Researcher: The target is an MIT domain-containing protein from Asticcacaulis, possibly just one domain of it. The site is helical, and the binder is an antibody Fv, numbered sequentially along each chain.

Target sequence: MVDQAVNAYNEGIDAEENGRYADACSRYRYAADRFESAIYSLVGQPMQTEEQREGVKAYAEHLQENVDSAKANAREVCGKS

Starting design: VH: QVQLVQSGAEVKKPGSSVKVSCKASGGIDSYSRISWVRQAPGQGLEWMGWILPVIRMTNYAQKFQGRVIITADESSNTAYMELNSLKSEDTAVYYCAKGEQQDDKNGPVLLNNFLAIWGQGTMVTVSS VL: DIVLTQTPLSLPVSLGDQASISCRSSQSLLYSEGSTYLHWYLQKPGQSPKLLIYKASKRASGVPDRFSGSGSGTDFTLKISRVEAEDLGVYFCSQNYDSDSATFGAGTKLELK

This is the structural model for those sequences.
């Protein structure tokens, strides 16, 4: 899920740089969805130690930042199509 | 700029193990995969696996599954690759490598798995 | 399980020549939006590999514009418009289409005639 999200995000950047705003819009929205799905999958797993819990929390917060960035990029380009 | 500095050359006997270290001079980025790649003398590059330090998630190439252990110690900014049951064909230079971090206009640094930053390599010689 | 096949394995040149190196993938590397996750590295003697081109055609930071990459799907080319002495070494193509693993081509040695 994270790999799909990162790939889609980068393809959104490539599409935007080439003026393909409808494609960029679609890729950024897909990236946001895949990052959100990755967060749900990550936090749904059983945690066995405090280190695991802290690591999962930190990674989920990092993925949420990527969700927010993808959504912000989508808002910018989806209106240009 | 992050630099990856590896431990020194090692000479090992068949059947033993080696553990190579890789220190990130600007600090380990826990959200960035650290990959291990080896190169036998006169040969090409061979991917061994990676670790994602923040959750200690690993992925190993099938060839090395069961013989390789990749770990990270965030407190010392160091990743490790241990290869067990060494054979003469394991004689190679072992590299750690990672992607370059990129800033985006509306958010945090995105992590790419292009191996943009490489350690200097560690020669491991397996001989009887 | 993706195999990258480089040709030629050895490419003798004179300084100032144009050089062209091919990489062929056993599977399409074309992602659904037309992006391609194929990369090129140069390894000079006694040195670590250095990233030259990423995503088939984008030059890494500090790489001269005499280097260019092209291709999509299964067929990729690295071109050097005028070979300089500092360009000599072994060129590897690499893929991370799945992003969980990577594979490398066998390398192309760019060397003086």
């Amino acid at each position: 899920m994270v790999d799909q999200a990162v790939n889609a995000y980068n393809e959104g950047i490539d599409a935007e740089e080439n003026g393909r705003y409808a494609d960029a819009c679609s890729r950024y929205r897909y990236a946001a969805d895949r990052f959100e799905s990755a967060i749900y999958s990550l936090v749904g797993q059983p945690m066995q130690t405090e280190e695991q819990r802290e690591g999962v929390k930190a990674y989920a917060e990092h993925l949420q930042e990527n969700v927010d960035s993808a959504k912000a990029n989508a808002r910018e380009v989806c209106g240009k199509s | 700029q992050v630099q990856l500095v590896q431990s020194g050359a090692e000479v090992k006997k068949p059947g033993s193990s080696v553990k190579v270290s890789c220190k990130a001079s600007g600090g380990i980025d826990s959200y960035s995969r650290i990959s291990w790649v080896r190169q036998a003398p006169g040969q090409g590059l061979e991917w061994m696996g990676w670790i994602l330090p923040v959750i200690r998630m690993t992925n190993y190439a099938q060839k090395f599954q069961g013989r390789v252990i990749i770990t990270a110690d965030e407190s010392s900014n160091t990743a490790y690759m241990e290869l067990n049951s060494l054979k003469s064909e394991d004689t190679a230079v072992y590299y750690c490598a990672k992607g370059e971090q990129q800033d985006d206009k509306n958010g945090p640094v995105l992590l790419n798995n292009f191996l943009a930053i490489w350690g200097q390599g560690t020669m491991v010689t397996v001989s009887s | 399980d993706i195999v990258l096949t480089q040709t030629p394995l050895s490419l003798p040149v004179s300084l100032g020549d144009q050089a062209s190196i091919s990489c062929r993938s056993s599977q399409s590397l074309l992602y659904s939006e037309g992006s391609t996750y194929l990369h090129w590295y140069l390894q000079k003697p006694g040195q670590s590999p250095k990233l030259l081109i990423y995503k088939a055609s984008k030059r890494a930071s500090g790489v001269p514009d005499r280097f260019s990459g092209s291709g999509s799907g299964t067929d990729f080319t690295l071109k050097i418009s005028r070979v300089e002495a500092e360009d000599l070494g072994v060129y590897f193509c690499s893929q991370n289409y799945d992003s969980d693993s990577a594979t490398f081509g066998a390398g192309t040695k760019l060397e003086l005639k």

Modeller: All structures here are computed, and so is every verdict on whether binding rises, falls or holds; nothing is measured. Each step mutates the incumbent, the best design so far, and is compared with it.

Researcher: Assess whether heavy-chain Arg56→Tyr + Gly107→Asp damages binding.

Modeller: It does; predicted binding suffers. In CDR-H2, tyrosine cannot replace Arg56's salt bridge to target Glu51. In CDR-H3, Asp107 finds no steady partner, and nearby Asp104 loses target Tyr9 and Asn73. Heavy-chain Ile55 gains packing on target Leu42, evidently too little to compensate.

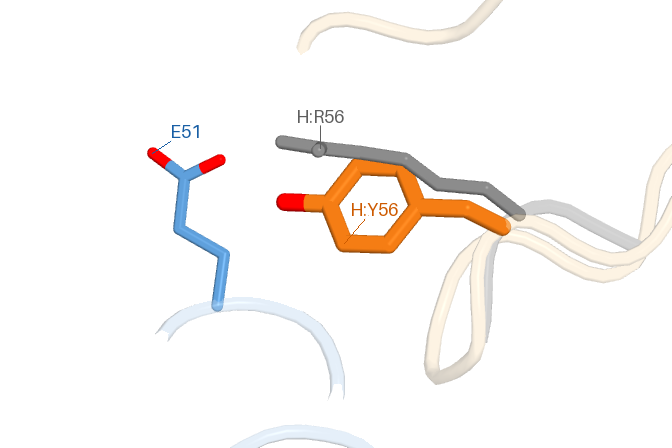
Heavy-chain Arg56→Tyr beside target Glu51, with the old side chain gray, the new one orange and the target's residues blue. These views use one predicted model apiece and draw its polar contacts as dashes; the description keeps to bonds found in a majority of the models.

Researcher: Evaluate the effect of heavy-chain Leu52→Asn on affinity.

Modeller: Predicted affinity drops sharply. Leu52, in CDR-H2, packs against target Tyr59, and with asparagine the complex has no reliable placement. That aromatic ring probably needs a nonpolar partner here.

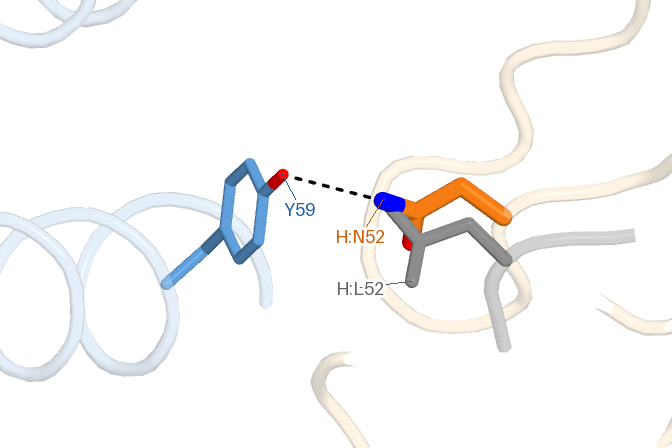
Heavy-chain Leu52→Asn beside target Tyr59.

Researcher: What is the expected affinity change for heavy-chain Arg33→Met + light-chain Ser99→Asn?

Modeller: A large predicted decrease, with no trustworthy binding orientation. Both original residues meet target Asp3: Arg33 from CDR-H1 by a salt bridge, Ser99 from CDR-L3 by packing. Losing the positive charge is a plausible cause, but the pair leaves that open.

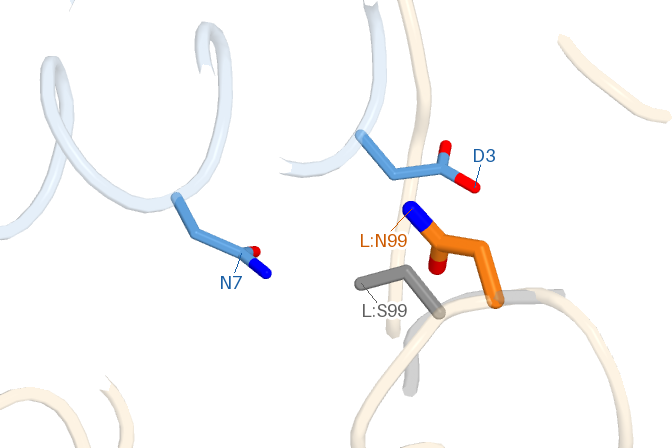
Light-chain Ser99→Asn, laid onto the earlier design's pose, with target Asp3 and Asn7.

Researcher: Rate heavy-chain Leu52→Tyr + Asp104→Tyr as positive, negative or null for affinity.

Modeller: Strongly negative in the prediction, and again the antibody has no dependable placement. Leu52 originally packs on target Tyr59, while Asp104 hydrogen-bonds to target Tyr9 and Asn73. Either new ring may be too bulky.

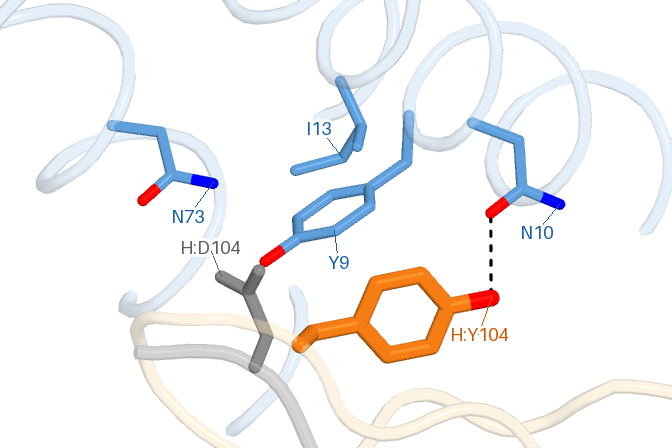
Heavy-chain Asp104→Tyr with target Tyr9, Asn10, Ile13 and Asn73.

Researcher: Say whether light-chain Tyr37→Glu + Lys58→Asn hurts or helps binding.

Modeller: It is predicted to hurt. In CDR-L1, Tyr37 packs on target Asn7 and hydrogen-bonds to its backbone; glutamate only grazes it. In CDR-L2, Asn58 gives up the salt bridge to target Asp14. Both mutations also make the binder more negative beside an acidic surface.

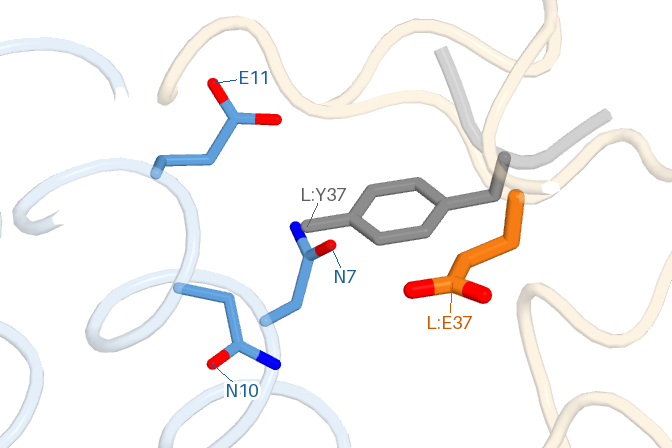
Light-chain Tyr37→Glu with target Asn7, Asn10 and Glu11.

Researcher: Assess whether light-chain Lys58→Arg + Ser99→His damages binding.

Modeller: It doesn't; modelled binding is about stable. Arginine keeps the salt bridge to target Asp14, and histidine packs on target Asp3 as serine does. With nothing clearly gained, the starting design remains the incumbent.

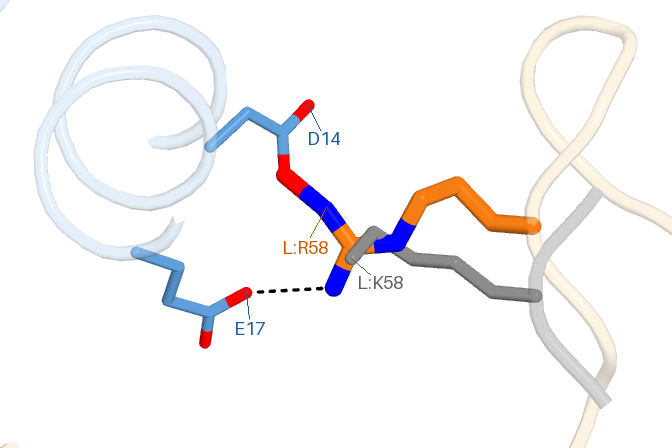
Light-chain Lys58→Arg with target Asp14 and Glu17.

Researcher: Evaluate the effect of heavy-chain Asn106→Ser + light-chain Ser35→Thr.

Modeller: Computed affinity decreases. From CDR-H3, Asn106 hydrogen-bonds to target Ser69, Asn73 and Glu76 and packs on Ala72. The shorter serine holds none of these, and heavy-chain Asp104 loses its contacts too. Thr35, in CDR-L1, adds packing on target Asn7 and a hydrogen bond to Glu11, so the heavy-chain loss seems the likelier cause.

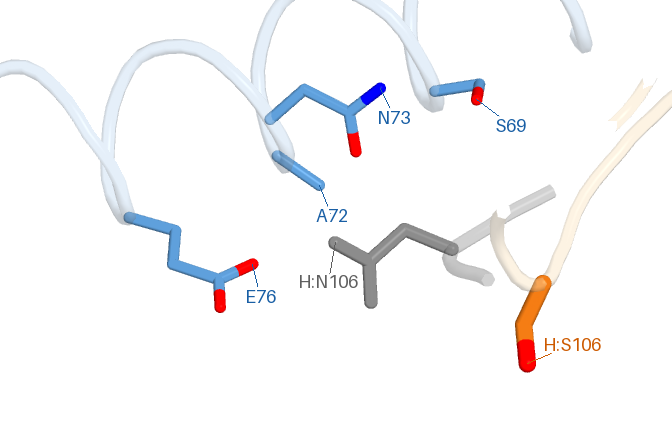
Heavy-chain Asn106→Ser with target Ser69, Ala72, Asn73 and Glu76.

Researcher: What change is expected for heavy-chain Asn106→Ile + Pro108→Asn?

Modeller: A decrease in predicted affinity. Ile106 packs on target Tyr9, Asn66 and Ser69 but forms none of asparagine's hydrogen bonds, and heavy-chain Asp104 loses target Asn73. Asn108 hydrogen-bonds to target Glu65, where proline only packs, and to Asn66. These new contacts apparently cannot replace the original polar network.

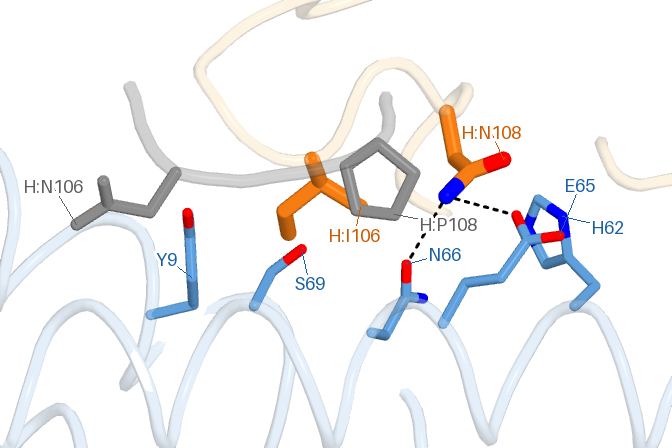
Heavy-chain Asn106→Ile + Pro108→Asn, with the old binder laid onto the new pose, near target Tyr9, His62, Glu65, Asn66 and Ser69.

Researcher: Rate heavy-chain Arg56→Ser + Leu110→Ile for affinity.

Modeller: Null, most likely, going by the prediction, so neither is kept. Ser56 abandons the salt bridge to target Glu51, while Ile110 in CDR-H3 gains packing on target Tyr9. Light-chain Ser99 slips off target Asp3. Either gains and losses cancel, or that bridge matters little.

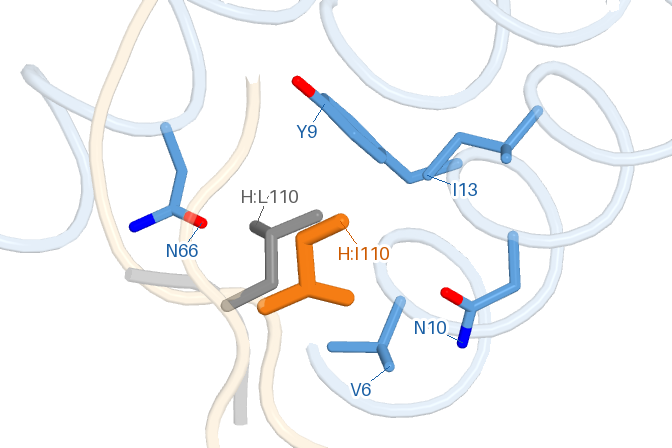
Heavy-chain Leu110→Ile with target Val6, Tyr9, Asn10, Ile13 and Asn66.

Researcher: Say whether heavy-chain Gly107→Tyr hurts or helps.

Modeller: It hurts predicted binding. Glycine only brushes target Ser69, and tyrosine makes no lasting contact. Heavy-chain Asp104 loses target Tyr9 and Asn73, just as in the variant carrying Asp107. I infer that the loop needs glycine's small size or backbone freedom to position its neighbours.

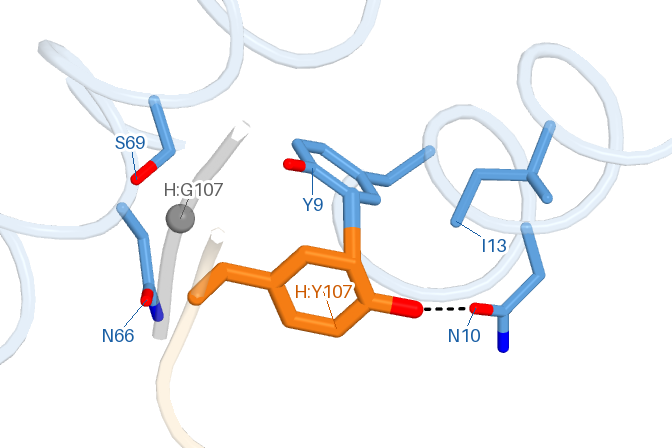
Heavy-chain Gly107→Tyr, with the old binder laid onto the new pose, near target Tyr9, Asn10, Ile13, Asn66 and Ser69.

Researcher: Assess whether heavy-chain Arg33→Asn + Pro108→Glu damages binding.

Modeller: It does; predicted binding suffers badly, and no convincing arrangement emerges. Asparagine cannot form a salt bridge with target Asp3, and glutamate puts a negative charge where proline meets target Glu65. Both variants that neutralize Arg33 fare very poorly, though each carries a second mutation.

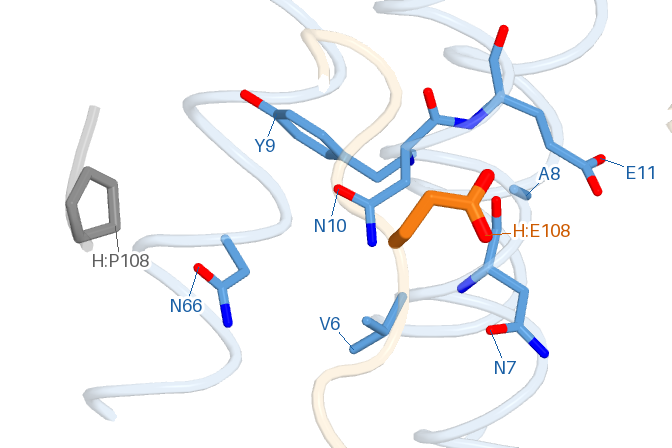
Heavy-chain Pro108→Glu, laid onto the earlier design's pose, with target Val6 through Glu11 and Asn66.

Researcher: Evaluate the effect of light-chain Tyr31→Asp + Ser99→Gly.

Modeller: No discernible effect on modelled affinity, so the incumbent stays. Asp31, in CDR-L1, loses tyrosine's packing on target Asn7, and Gly99 hardly reaches target Asp3. Light-chain Glu33 meanwhile gains a backbone hydrogen bond with target Arg27 and packing on Tyr30. Neither replaced side chain looks essential.

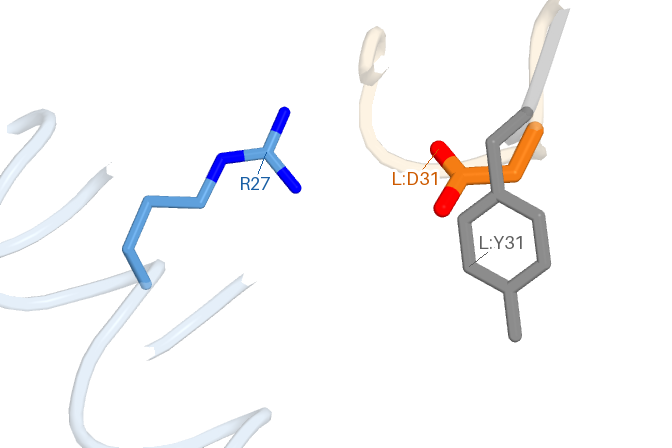
Light-chain Tyr31→Asp, with the old binder laid onto the new pose, near target Arg27.

Researcher: What is the expected affinity change for heavy-chain Ile55→Leu + Asp104→Thr?

Modeller: A predicted increase, making this the incumbent. In CDR-H2, Leu55 keeps isoleucine's packing on target Val56 and Tyr59 and adds Leu42 and Gly55. Thr104 retains its hydrogen bond and packing with target Tyr9 but lets go of Asn73, which heavy-chain Lys105 now packs against. Better nonpolar fit and one less negative charge could each contribute.

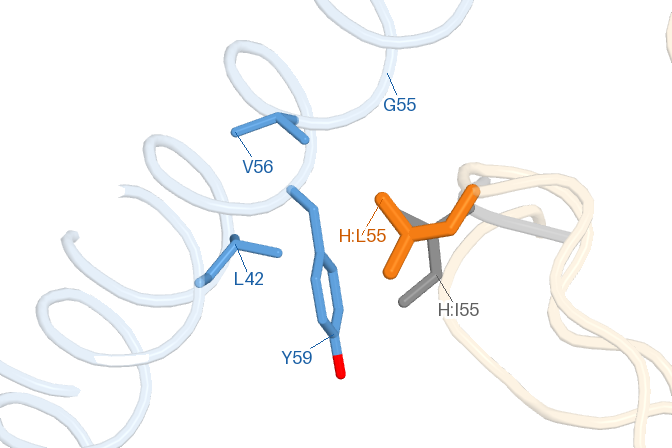
Heavy-chain Ile55→Leu with target Leu42, Gly55, Val56 and Tyr59.

Researcher: Rate heavy-chain Tyr31→Glu + Asn112→Tyr.

Modeller: Negative, most likely, for computed affinity. Glu31, in CDR-H1, still packs on target Tyr59 and His62, while Tyr112 in CDR-H3 loses only asparagine's faint contact with target Val6 and Asn10. The contacts explain little here, though glutamate may be a poorer partner than tyrosine for those rings.

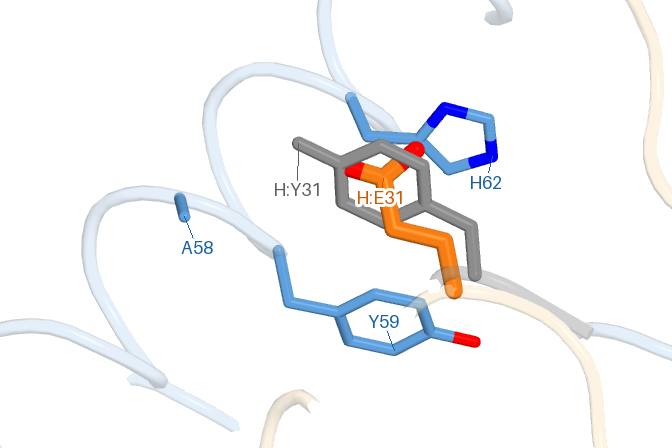
Heavy-chain Tyr31→Glu with target Ala58, Tyr59 and His62.

Researcher: Say whether heavy-chain Pro108→Ala hurts or helps.

Modeller: It is predicted to help, and is carried forward. Alanine only skims target Glu65, Asn66 and Ser69. Heavy-chain Asn106 gains a hydrogen bond to target Ser69 but loses Ala72 and Glu76, and heavy-chain Lys105 leaves target Asn73. The contacts show no obvious net gain; perhaps a small residue without proline's rigid ring lets the loop settle better.

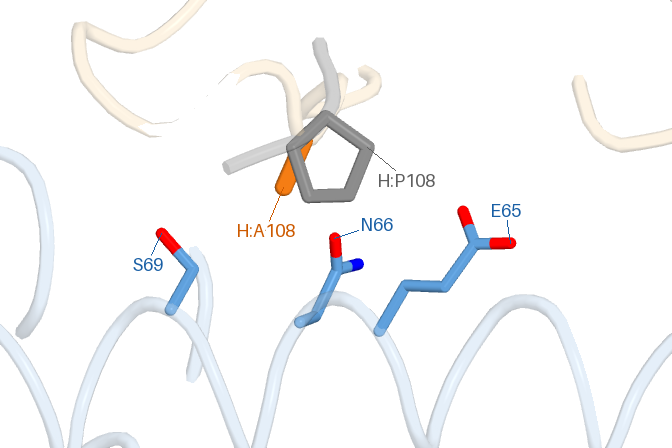
Heavy-chain Pro108→Ala with target Glu65, Asn66 and Ser69.

Researcher: Assess whether light-chain Tyr31→Gln + Tyr37→Gln damages binding.

Modeller: It doesn't; predicted binding improves, and both mutations join the incumbent. By now Tyr31 packs on target Gln4, while Tyr37 packs on and hydrogen-bonds to target Asn7. Both glutamines merely graze Asn7, and light-chain Ser35 trades its hydrogen bond to target Glu11 for packing. These contacts don't account for the gain, although slimmer, neutral side chains might suit this polar surface.

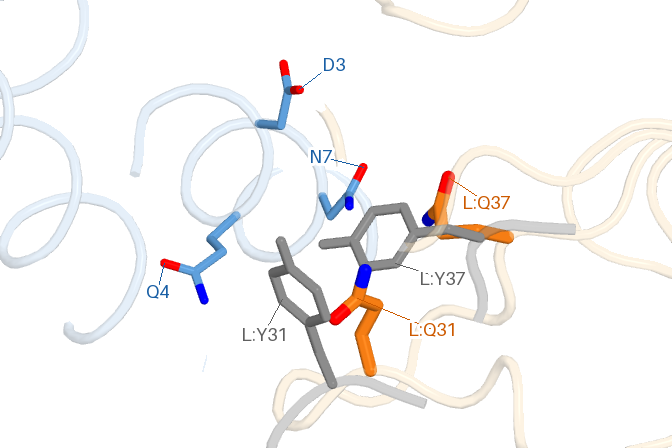
Light-chain Tyr31→Gln + Tyr37→Gln with target Asp3, Gln4 and Asn7.

Researcher: Evaluate the effect of heavy-chain Gln102→Arg + light-chain Glu33→Gly.

Modeller: Predicted affinity decreases. Arg102, in CDR-H3, keeps the hydrogen bond to target Asn10 and adds packing on Ile13. Glu33, in CDR-L1, hydrogen-bonds with target Asn7 and Arg27 and packs on Asn7, Ala8 and Tyr30; glycine surrenders nearly all of that. This loss probably dominates, even though light-chain Gln31 picks up a hydrogen bond to target Asn7.

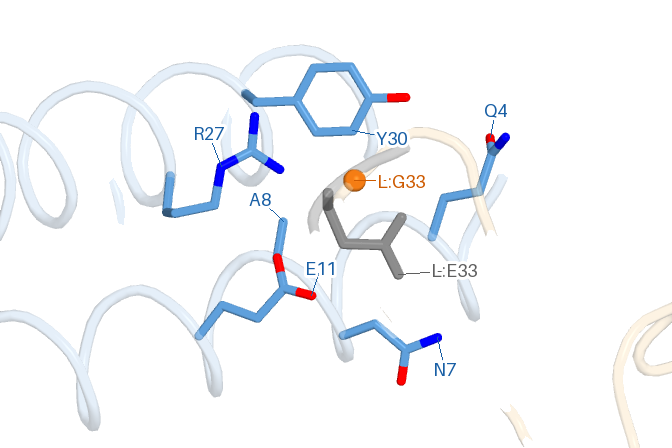
Light-chain Glu33→Gly with target Gln4, Asn7, Ala8, Glu11, Arg27 and Tyr30.

Researcher: What change is expected for heavy-chain Arg33→Lys + Lys105→Leu?

Modeller: A decrease in modelled affinity. Lys33 preserves the salt bridge to target Asp3, but Leu105 in CDR-H3 forfeits those to target Glu16 and Glu76. Heavy-chain Gln102, Thr104 and Asn106 also lose contacts, despite some gains elsewhere. Removing the charge between two glutamates is the likelier cause.

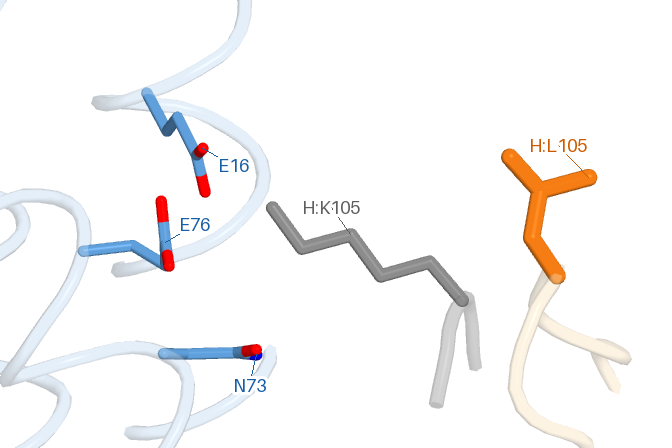
Heavy-chain Lys105→Leu with target Glu16, Asn73 and Glu76.

Researcher: Which design is best overall?

Modeller: The one carrying heavy-chain Ile55→Leu + Asp104→Thr + Pro108→Ala and light-chain Tyr31→Gln + Tyr37→Gln. It is predicted to bind far better than the start, with a confidently modelled interface.

Final design: VH: QVQLVQSGAEVKKPGSSVKVSCKASGGIDSYSRISWVRQAPGQGLEWMGWILPVLRMTNYAQKFQGRVIITADESSNTAYMELNSLKSEDTAVYYCAKGEQQDTKNGAVLLNNFLAIWGQGTMVTVSS VL: DIVLTQTPLSLPVSLGDQASISCRSSQSLLQSEGSTQLHWYLQKPGQSPKLLIYKASKRASGVPDRFSGSGSGTDFTLKISRVEAEDLGVYFCSQNYDSDSATFGAGTKLELK

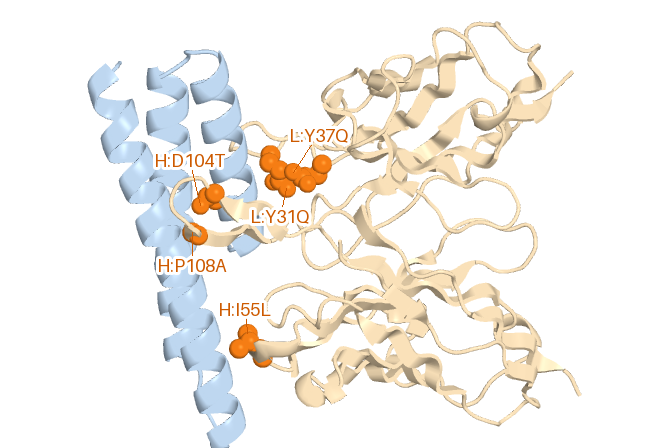
The whole final complex, with the target pale blue, the binder pale orange and side chains that differ from the start as orange spheres.

Researcher: What does this target want from a binder?

Modeller: The predictions favor positive charges facing its acids: heavy-chain Arg33 at target Asp3, heavy-chain Lys105 at target Glu16 and Glu76, and light-chain lysine or arginine at 58 against target Asp14. The bridge from heavy-chain Arg56 to target Glu51 seems more negotiable.

Around target Tyr59 they favor nonpolar packing from heavy-chain Tyr31, Leu52, Val54 and Leu55. In CDR-H3 they favor Asn106 hydrogen-bonding to target Ser69 and Asn73, Thr104 against target Tyr9, and small residues at 107 and 108. In the light chain, Glu33 reaches target Asn7, Arg27 and Tyr30, and a pair of glutamines at 31 and 37 is preferred to the tyrosines.

Most of this evidence comes from paired mutations, so individual credit is tentative. The predictions argue most directly against asparagine at heavy-chain 52 and bulk at heavy-chain 107. They also discourage neutralizing heavy-chain Arg33 or Lys105, or stripping away the contacts of heavy-chain Asn106 or light-chain Glu33.